Reshaping an antibody interface with a SUF system Fe-S cluster assembly protein

A histidine on an exposed helix marked the modelled binding site of the target, a SUF system Fe-S cluster assembly protein from Gammaproteobacteria. Around it lay prolines, valines, a strand edge and several acidic side chains. Every statement about binding here rests on calculations from predicted structures, and nothing was measured.

Target sequence: MSRLVEVVKSLLPGQGKRRAPSRDQLIEALRTVHDPEIPVNIYDLGLIYRLEVDDQGRVEIDMTLTAPACPVAGTLPHEVGRVIDAVPGVEDAVIHLVWSPPWSKERMSEEAQMKLGLL

Starting antibody Fv: VH: EVQLVQSGAEVKKPGESLKISCKGSGYTFTDHGIGWVRQMPGKGLEWMGVIYPGDSETRYSPSFQGQVTISADKSISTAYLQWSSLKASDTAMYYCARLSGRPDVYRYYNSLDVWGKGTTVTVSS VL: QSVLTQPPSASGTPGQRVTISCSGSSSNIGYDAVYWYQQLPGTAPKLFIYRNRKRASGVPDRFSGSKSGTSASLAISGLRSEDEADYYCAAWDFSTGNAVFGTGTKVTVL

Folding the sequences together gives this model.
């Protein structure tokens, strides 16, 4: 075998390799989505109960709403799906709208609670 | 195999009633919506409306509201499209198609992922 | 009564790239995912593109979709005779809760 030392050292990145998104990339996408009633993004509002991504880029999200059975039930999850789908490396995203446990203002990040004057 | 099997071609006269069918198999019928699409001879695709057989929720395109009835019988996995009084302008191909979305699982998309072969309806005097 | 606007025809020779535009509004393409359906002569439509750019199972990688603002585009690179068909864009319109189809584009291979 001829010395492919130079070529071997510069081996091309894996063919067809797609990097799954990082959790931080998904969180930043979620931070672009805002609650229609409370001026806080849905991630800092504590509406995201579960966020998982596998090495194939399949994303699962459990999310809730600030009010039960509200008129935004189809709108806000749709917007979440839209922003997550746009993150590079996402193969598919499934969003489950869940109601247990019920959301409360204590689920907001400490920063969000301070911004709203709740602490 | 997921399939939608549509009823056979129909030749009718104006004023007659008609009910055509779309039978789903290879999946849980109540987990998906069934949409209806009209294609007039030489023309494009037109959305007519949808039924979700699980709760019988039905939605019509404004152009078809009051012109047709969309229904389903979930006990036999079958959706229907019917006219109480056909017009010559109802002459067209009618497709049914399955919506990919499921009631409890949300995604950013809801495609027409499986289509029937269509039912030709000819209305002439 | 919304409709997505497409050019009535597009053509190319084998191996060329053909693009098909699709123009909608903020209540459909501007908000929701875009789909593309291929209809071969005498057959039912078939899903080709969903999620703006994702190819359905079995669709060749020479088909690609994109979306910008209220417009979408389907590109066919390396045009082949079997690509001769009608192509329809589609989207959901949130103002009506119904689907809306494009006017259709007949692709001809010269």
């Amino acid at each position: 075998m001829s010395r492919l030392v130079e070529v071997v050292k510069s081996l091309l990145p894996g063919q067809g390799k797609r990097r799954a998104p990082s959790r931080d990339q998904l969180i930043e996408a979620l931070r672009t989505v805002h609650d229609p009633e409370i001026p806080v993004n849905i991630y800092d509002l504590g509406l995201i109960y579960r966020l998982e991504v596998d090495d194939q880029g399949r994303v699962e999200i459990d999310m809730t709403l600030t009010a039960p059975a509200c008129p935004v039930a189809g709108t806000l999850p749709h917007e979440v799906g839209r922003v997550i789908d746009a993150v590079p490396g996402v193969e598919d995203a499934v969003i489950h709208l869940v109601w247990s446990p019920p959301w409360s203002k204590e689920r907001m990040s400490e920063e969000a609670q301070m911004k709203l004057g709740l602490l | 195999e997921v399939q939608l099997v549509q009823s056979g071609a129909e030749v009718k006269k104006p004023g007659e009633s008609l009910k055509i069918s779309c039978k789903g198999s290879g999946y849980t019928f109540t987990d998906h919506g069934i949409g209806w699409v009209r294609q007039m001879p030489g023309k494009g695709l037109e959305w007519m409306g949808v039924i979700y057989p699980g709760d019988s929720e039905t939605r019509y395109s404004p152009s078809f509201q009051g012109q047709v009835t969309i229904s389903a019988d979930k006990s036999i996995s079958t959706a229907y499209l019917q006219w109480s009084s056909l017009k010559a302008s109802d002459t067209a191909m009618y497709y049914c198609a399955r919506l990919s979305g499921r009631p409890d699982v949300y995604r950013y998309y809801n495609s027409l992922d499986v289509w029937g072969k269509g039912t030709t309806v000819t209305v002439s005097s | 009564q919304s409709v997505l606007t497409q050019p009535p025809s597009a053509s190319g020779t084998p191996g060329q790239r053909v693009t098909i535009s699709c123009s909608g509004s903020s209540s459909n393409i501007g908000y929701d995912a875009v789909y593309w359906y291929q209809q071969l002569p005498g057959t039912a439509p078939k899903l080709f593109i969903y999620r703006n750019r994702k190819r359905a199972s079995g669709v060749p990688d020479r088909f690609s979709g994109s979306k910008s603002g209220t417009s979408a585009s389907l590109a066919i690179s390396g045009l082949r005779s079997e690509d001769e068909a009608d192509y329809y864009c589609a989207a959901w319109d949130f103002s009506t809760g119904n689907a809306v189809f494009g006017t259709g584009t007949k692709v001809t291979v010269l």

Residues are numbered sequentially along each chain, not by an antibody convention. Each candidate was built from the best design so far, the baseline, and compared with it.

The first candidate combined light-chain D32F and R51D. D32 had hydrogen-bonded to target H78, while R51 had formed a salt bridge with target D85 and a hydrogen bond to the backbone of target E91. Predicted affinity was far lower. The antibody could not be placed reliably. A carboxylate facing acidic residues was a plausible cause, although the bulky phenylalanine may have contributed.

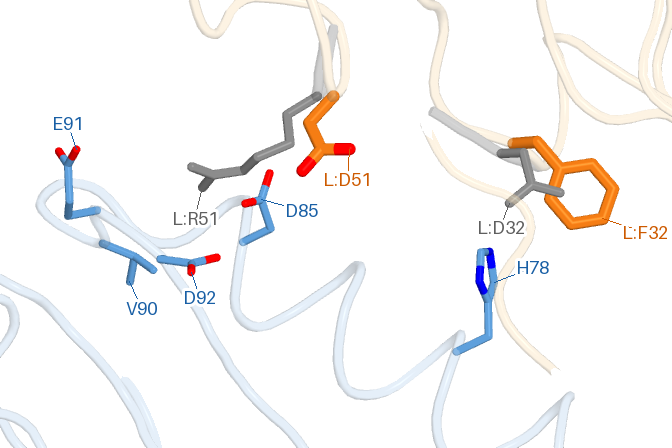
Light-chain D32F and R51D are overlaid on the earlier pose near target H78, D85 and E91, with old side chains gray, new ones orange and target residues blue. Each close-up shows one of several predicted models, with close polar atoms joined by dashes; the text follows the consensus of the predictions, so the two can differ.

Heavy-chain D55Y replaced a CDR-H2 aspartate that had no consistent contact with the target. This candidate was predicted to bind far better and became the baseline. The tyrosine rested against target P71 and V72, whose nonpolar surface probably suited a ring better than a carboxylate. Elsewhere, light-chain R51 gained a hydrogen bond to the backbone of target V90, and heavy-chain Y109 lost one to target D92.

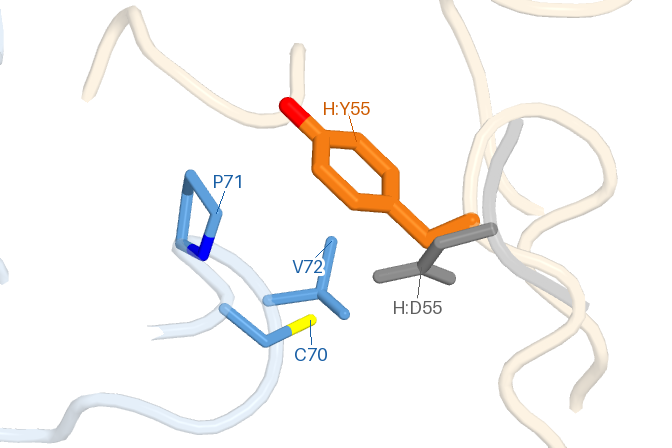
Heavy-chain D55Y is shown beside target C70, P71 and V72, with the old binder overlaid on the new pose.

Next came heavy-chain R107Y with light-chain D32S. R107, in CDR-H3, had formed a salt bridge with target D92, and D32 had bonded to target H78. Predicted affinity fell steeply, and no dependable model of the complex emerged. Tyrosine could not supply arginine's charge, but the effects of the two substitutions could not be separated.

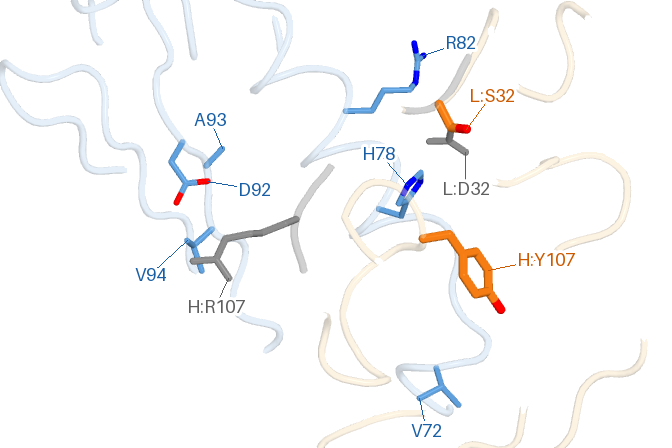
Heavy-chain R107Y and light-chain D32S are overlaid on the earlier pose near target H78 and D92.

Heavy-chain R107H altered only that partner of target D92. The candidate was predicted to bind worse. Histidine hydrogen-bonded to the backbone of target A93 and touched V94, but these contacts from a shorter, mostly neutral residue apparently did not repay the lost salt bridge.

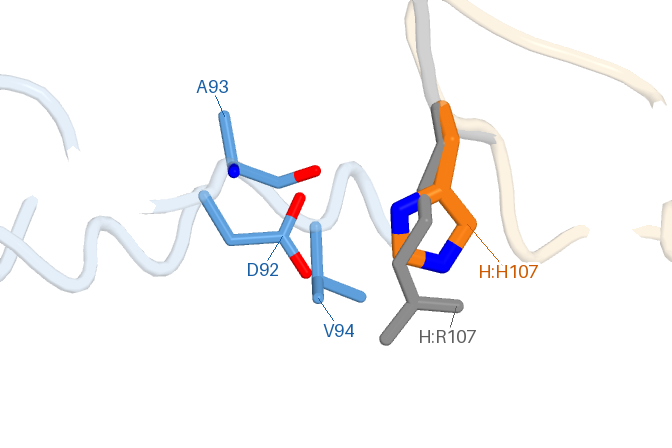
Heavy-chain R107H is shown with target D92, A93 and V94.

Heavy-chain L99F and Y106F both lay in CDR-H3. L99 had no regular target contact. Y106 had touched target P71, P77, I95 and L97, hydrogen-bonded to the P71 backbone, and paired its own backbone with that of I95. Predicted affinity was higher, and both substitutions entered the baseline. F106 gave up target P71, kept the other contacts and added H78, while F99 still made no lasting contact. A ring without a hydroxyl may have fitted this largely nonpolar patch better, though an indirect effect of F99 remained possible.

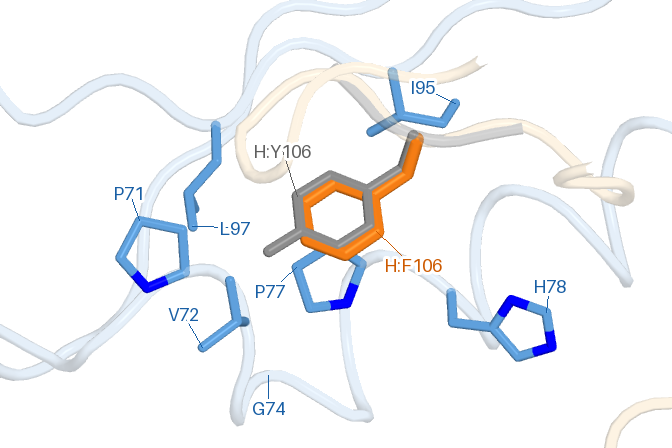
Heavy-chain Y106F is shown among target P71, P77, H78, I95 and L97.

Another candidate paired heavy-chain R59H and Y108Q. R59, in CDR-H2, had only grazed target V72 and A73, whereas Y108, in CDR-H3, had lain against R82 and D85 on the target helix. It was predicted to bind far worse. Neither new residue held a contact. Light-chain R51 gained a salt bridge with target D92, but heavy-chain P103 left target V72 and light-chain Y31 lost a hydrogen bond to target E79. Removing the ring from the helix seemed the likelier cause.

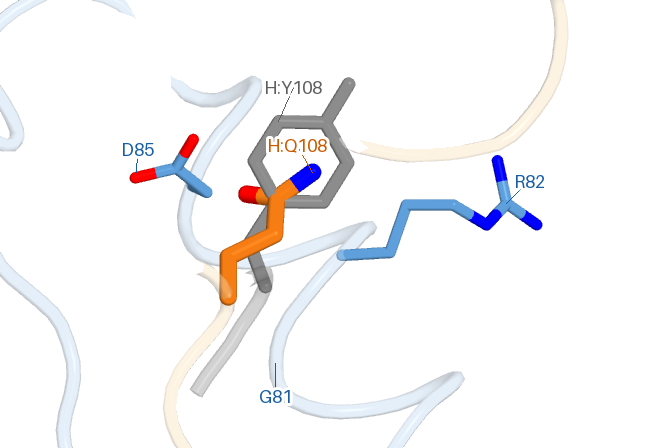
Heavy-chain Y108Q is shown with target G81, R82 and D85.

Heavy-chain Y108H, made alone, exchanged the ring lying on target R82 and D85 for a smaller one. Predicted affinity was much lower. Histidine nevertheless kept both contacts and hydrogen-bonded to D85, and the heavy-chain R107 backbone bonded to target H78. Meanwhile, heavy-chain F106 lost target I95, and light-chain Y31 lost target E79. The local contacts did not explain the drop; perhaps tyrosine's bulk had helped seat the neighboring residues.

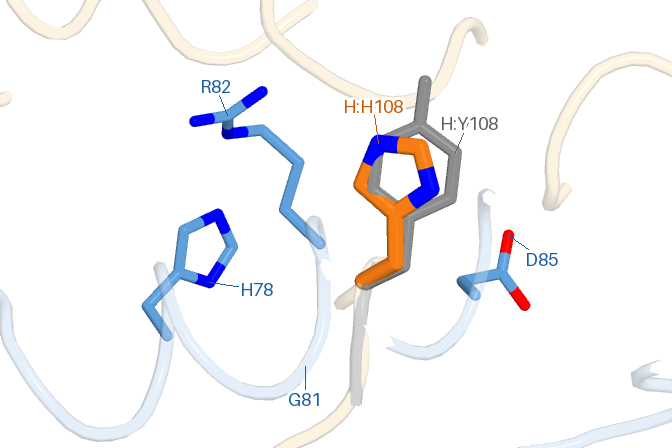
Heavy-chain Y108H is shown beside target H78, R82 and D85.

Heavy-chain Y52L and V105D changed residues that had rested on target V72 and H96, respectively. The pair was predicted to bind far worse, and its position on the target was uncertain. Either losing an aromatic surface or pressing a charge against the target strand could have been responsible.

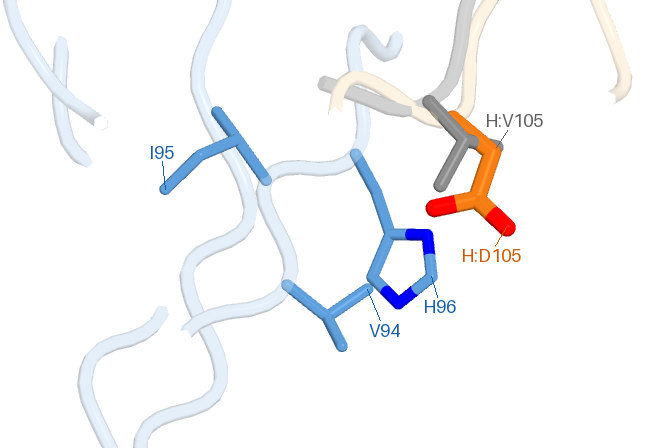
Heavy-chain V105D is shown with target V94, I95 and H96.

Light-chain D32G removed the CDR-L1 side chain that had hydrogen-bonded to target H78. Predicted affinity was essentially unchanged, and the baseline kept its aspartate. Glycine made no stable contact and light-chain Y31 lost its bond to target E79, but light-chain F94 now met H78. The aspartate's bond therefore looked dispensable, which suggested, without proving, that light-chain R51D and heavy-chain R107Y had driven the earlier paired losses.

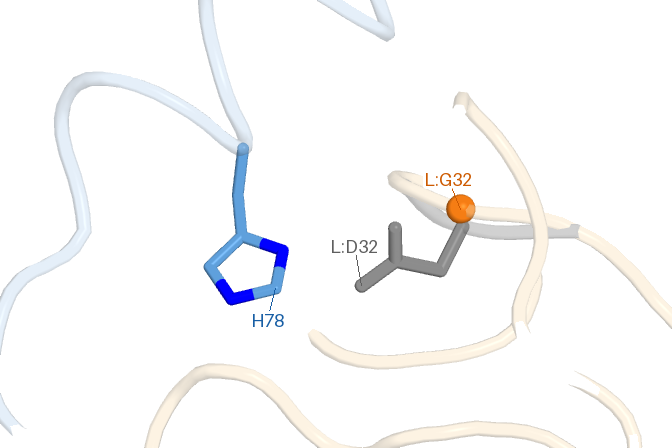
Light-chain D32G is shown beside target H78.

Heavy-chain R107K preserved the positive charge that had paired with target D92. This candidate was predicted to bind much worse. Lysine retained the salt bridge, and its backbone hydrogen-bonded to target H78, so the contacts left the loss unexplained. Together with the histidine result, it suggested that arginine's reach and flat guanidinium group mattered beyond charge alone.

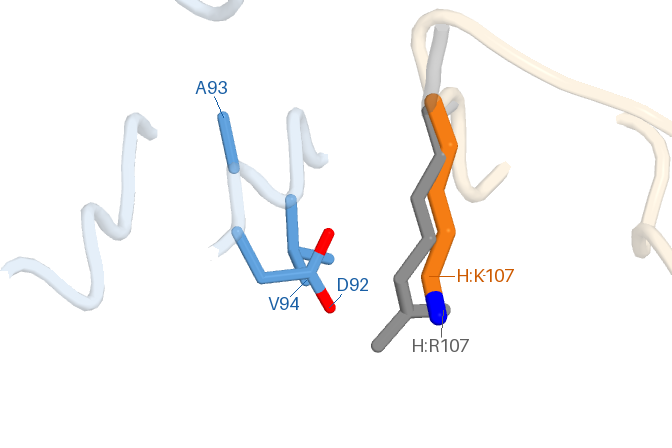
Heavy-chain R107K is shown with target D92, A93 and V94.

Heavy-chain P103S and Y108L replaced a CDR-H3 proline touching target V72 and the tyrosine covering target R82 and D85. Predicted affinity dropped sharply, with no reliable bound arrangement. Leucine may have been a poor substitute for a flat ring, and serine may have loosened the loop.

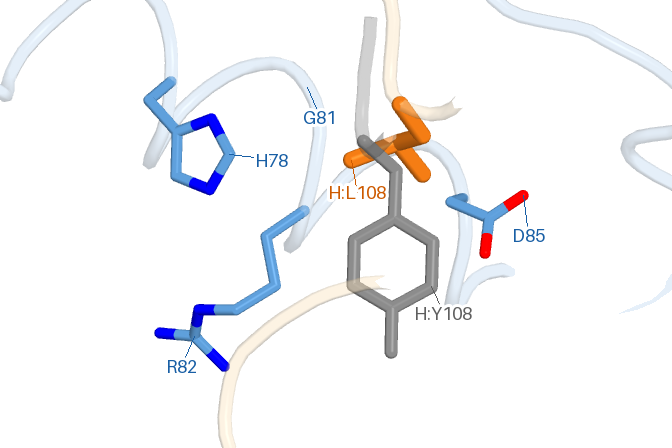
Heavy-chain Y108L is shown near target H78, R82 and D85.

Heavy-chain Y55H was then combined with the reversion F106Y. Y55 had covered target C70, P71 and V72, and F106 had touched target P77, H78, I95 and L97. The candidate was predicted to bind far worse. H55 made no sustained contact, Y106 kept all but H78, and heavy-chain P103 lost target V72. Reduced nonpolar packing was a likely reason, though neither substitution could be blamed alone.

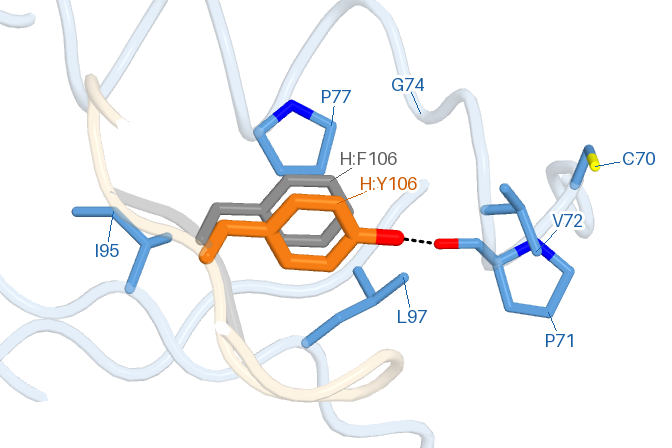
Heavy-chain F106Y is shown among target P71, P77, I95 and L97.

Heavy-chain Y108S accompanied light-chain K54G. The tyrosine had lain on target R82 and D85, and the CDR-L2 lysine had formed a salt bridge with target E91. Predicted affinity was far lower. Serine merely brushed target V94, and glycine held no contact. Heavy-chain R107 switched its salt bridge from target D92 to D85 and met G81 and I95, while heavy-chain P103 and light-chain Y31 lost target V72 and E79, respectively. Removing both side chains apparently let the interface shift.

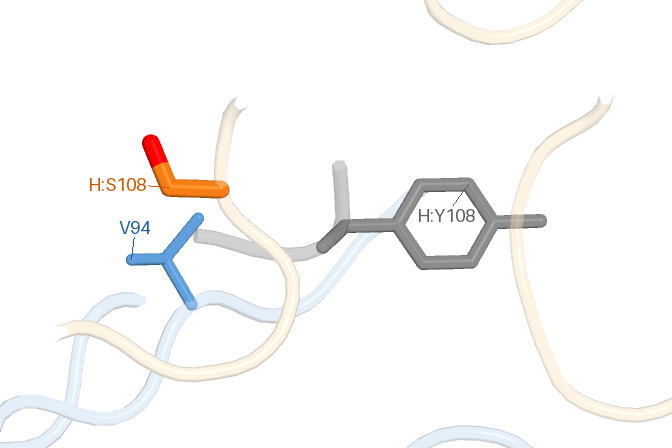
Heavy-chain Y108S is shown near target V94, with the old binder overlaid on the new pose.

Heavy-chain Y55D and light-chain K54D put aspartates in place of the ring on target C70, P71 and V72 and the lysine paired with target E91. The result was predicted to bind much worse. Neither aspartate engaged the target, and heavy-chain Y52, E57 and P103 all lost target V72. Negative charge probably suited neither the nonpolar patch nor the acidic one.

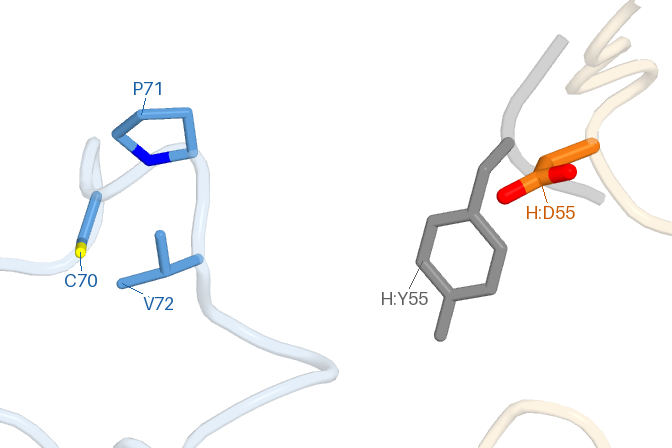
Heavy-chain Y55D is shown with target C70, P71 and V72.

Heavy-chain P103I and D104G changed adjacent CDR-H3 residues. P103 had touched target V72, while D104 had touched target P71 and shared a backbone hydrogen bond with target L97. Predicted affinity was higher, and both substitutions were kept. Isoleucine covered both P71 and V72, and glycine preserved the backbone bond. A branched hydrocarbon probably suited this patch, and glycine may have helped by removing a charge or easing the turn, but neither was tested alone.

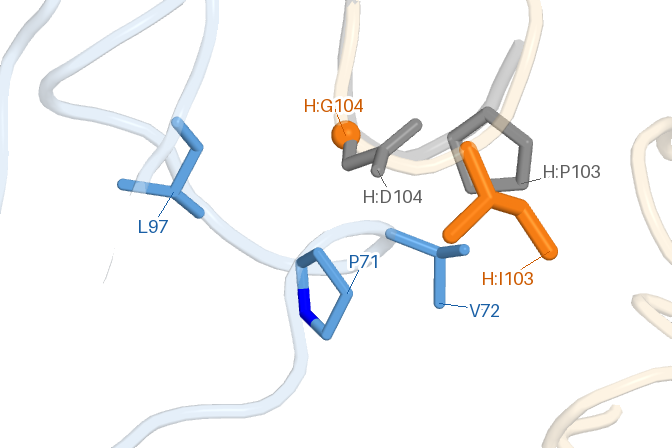
Heavy-chain P103I and D104G are shown with target P71, V72 and L97.

That candidate was the best overall. It carried heavy-chain D55Y, L99F, P103I, D104G and Y106F with an unchanged light chain, and it was predicted to bind far better than the starting antibody, through a confidently modelled interface.

Final antibody Fv: VH: EVQLVQSGAEVKKPGESLKISCKGSGYTFTDHGIGWVRQMPGKGLEWMGVIYPGYSETRYSPSFQGQVTISADKSISTAYLQWSSLKASDTAMYYCARFSGRIGVFRYYNSLDVWGKGTTVTVSS VL: QSVLTQPPSASGTPGQRVTISCSGSSSNIGYDAVYWYQQLPGTAPKLFIYRNRKRASGVPDRFSGSKSGTSASLAISGLRSEDEADYYCAAWDFSTGNAVFGTGTKVTVL

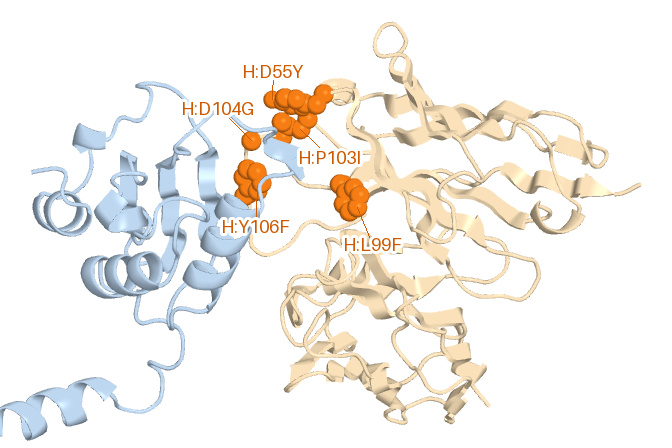
The final complex is shown with the target pale blue, the binder pale orange and side chains that differ from the start as orange spheres.

The predictions favored nonpolar cover over target P71 and V72, supplied by heavy-chain Y52, Y55 and I103, with the clearest evidence for tyrosine at 55. Along the target strand, they favored backbone hydrogen bonds from heavy-chain G104 and F106 to L97 and I95, with the phenyl ring against target P77 and L97. On the charged side, they favored tyrosine at heavy-chain 108 over target R82 and D85, arginine specifically at heavy-chain 107 for target D92, and positive side chains at light-chain 51 and 54 for target D85 and E91, although those two were changed only in pairs. Light-chain 32 tolerated glycine. The changes to avoid, by these predictions, were smaller side chains at heavy-chain 108, even conservative replacements at heavy-chain 107, and new carboxylates facing the target's nonpolar or acidic surfaces.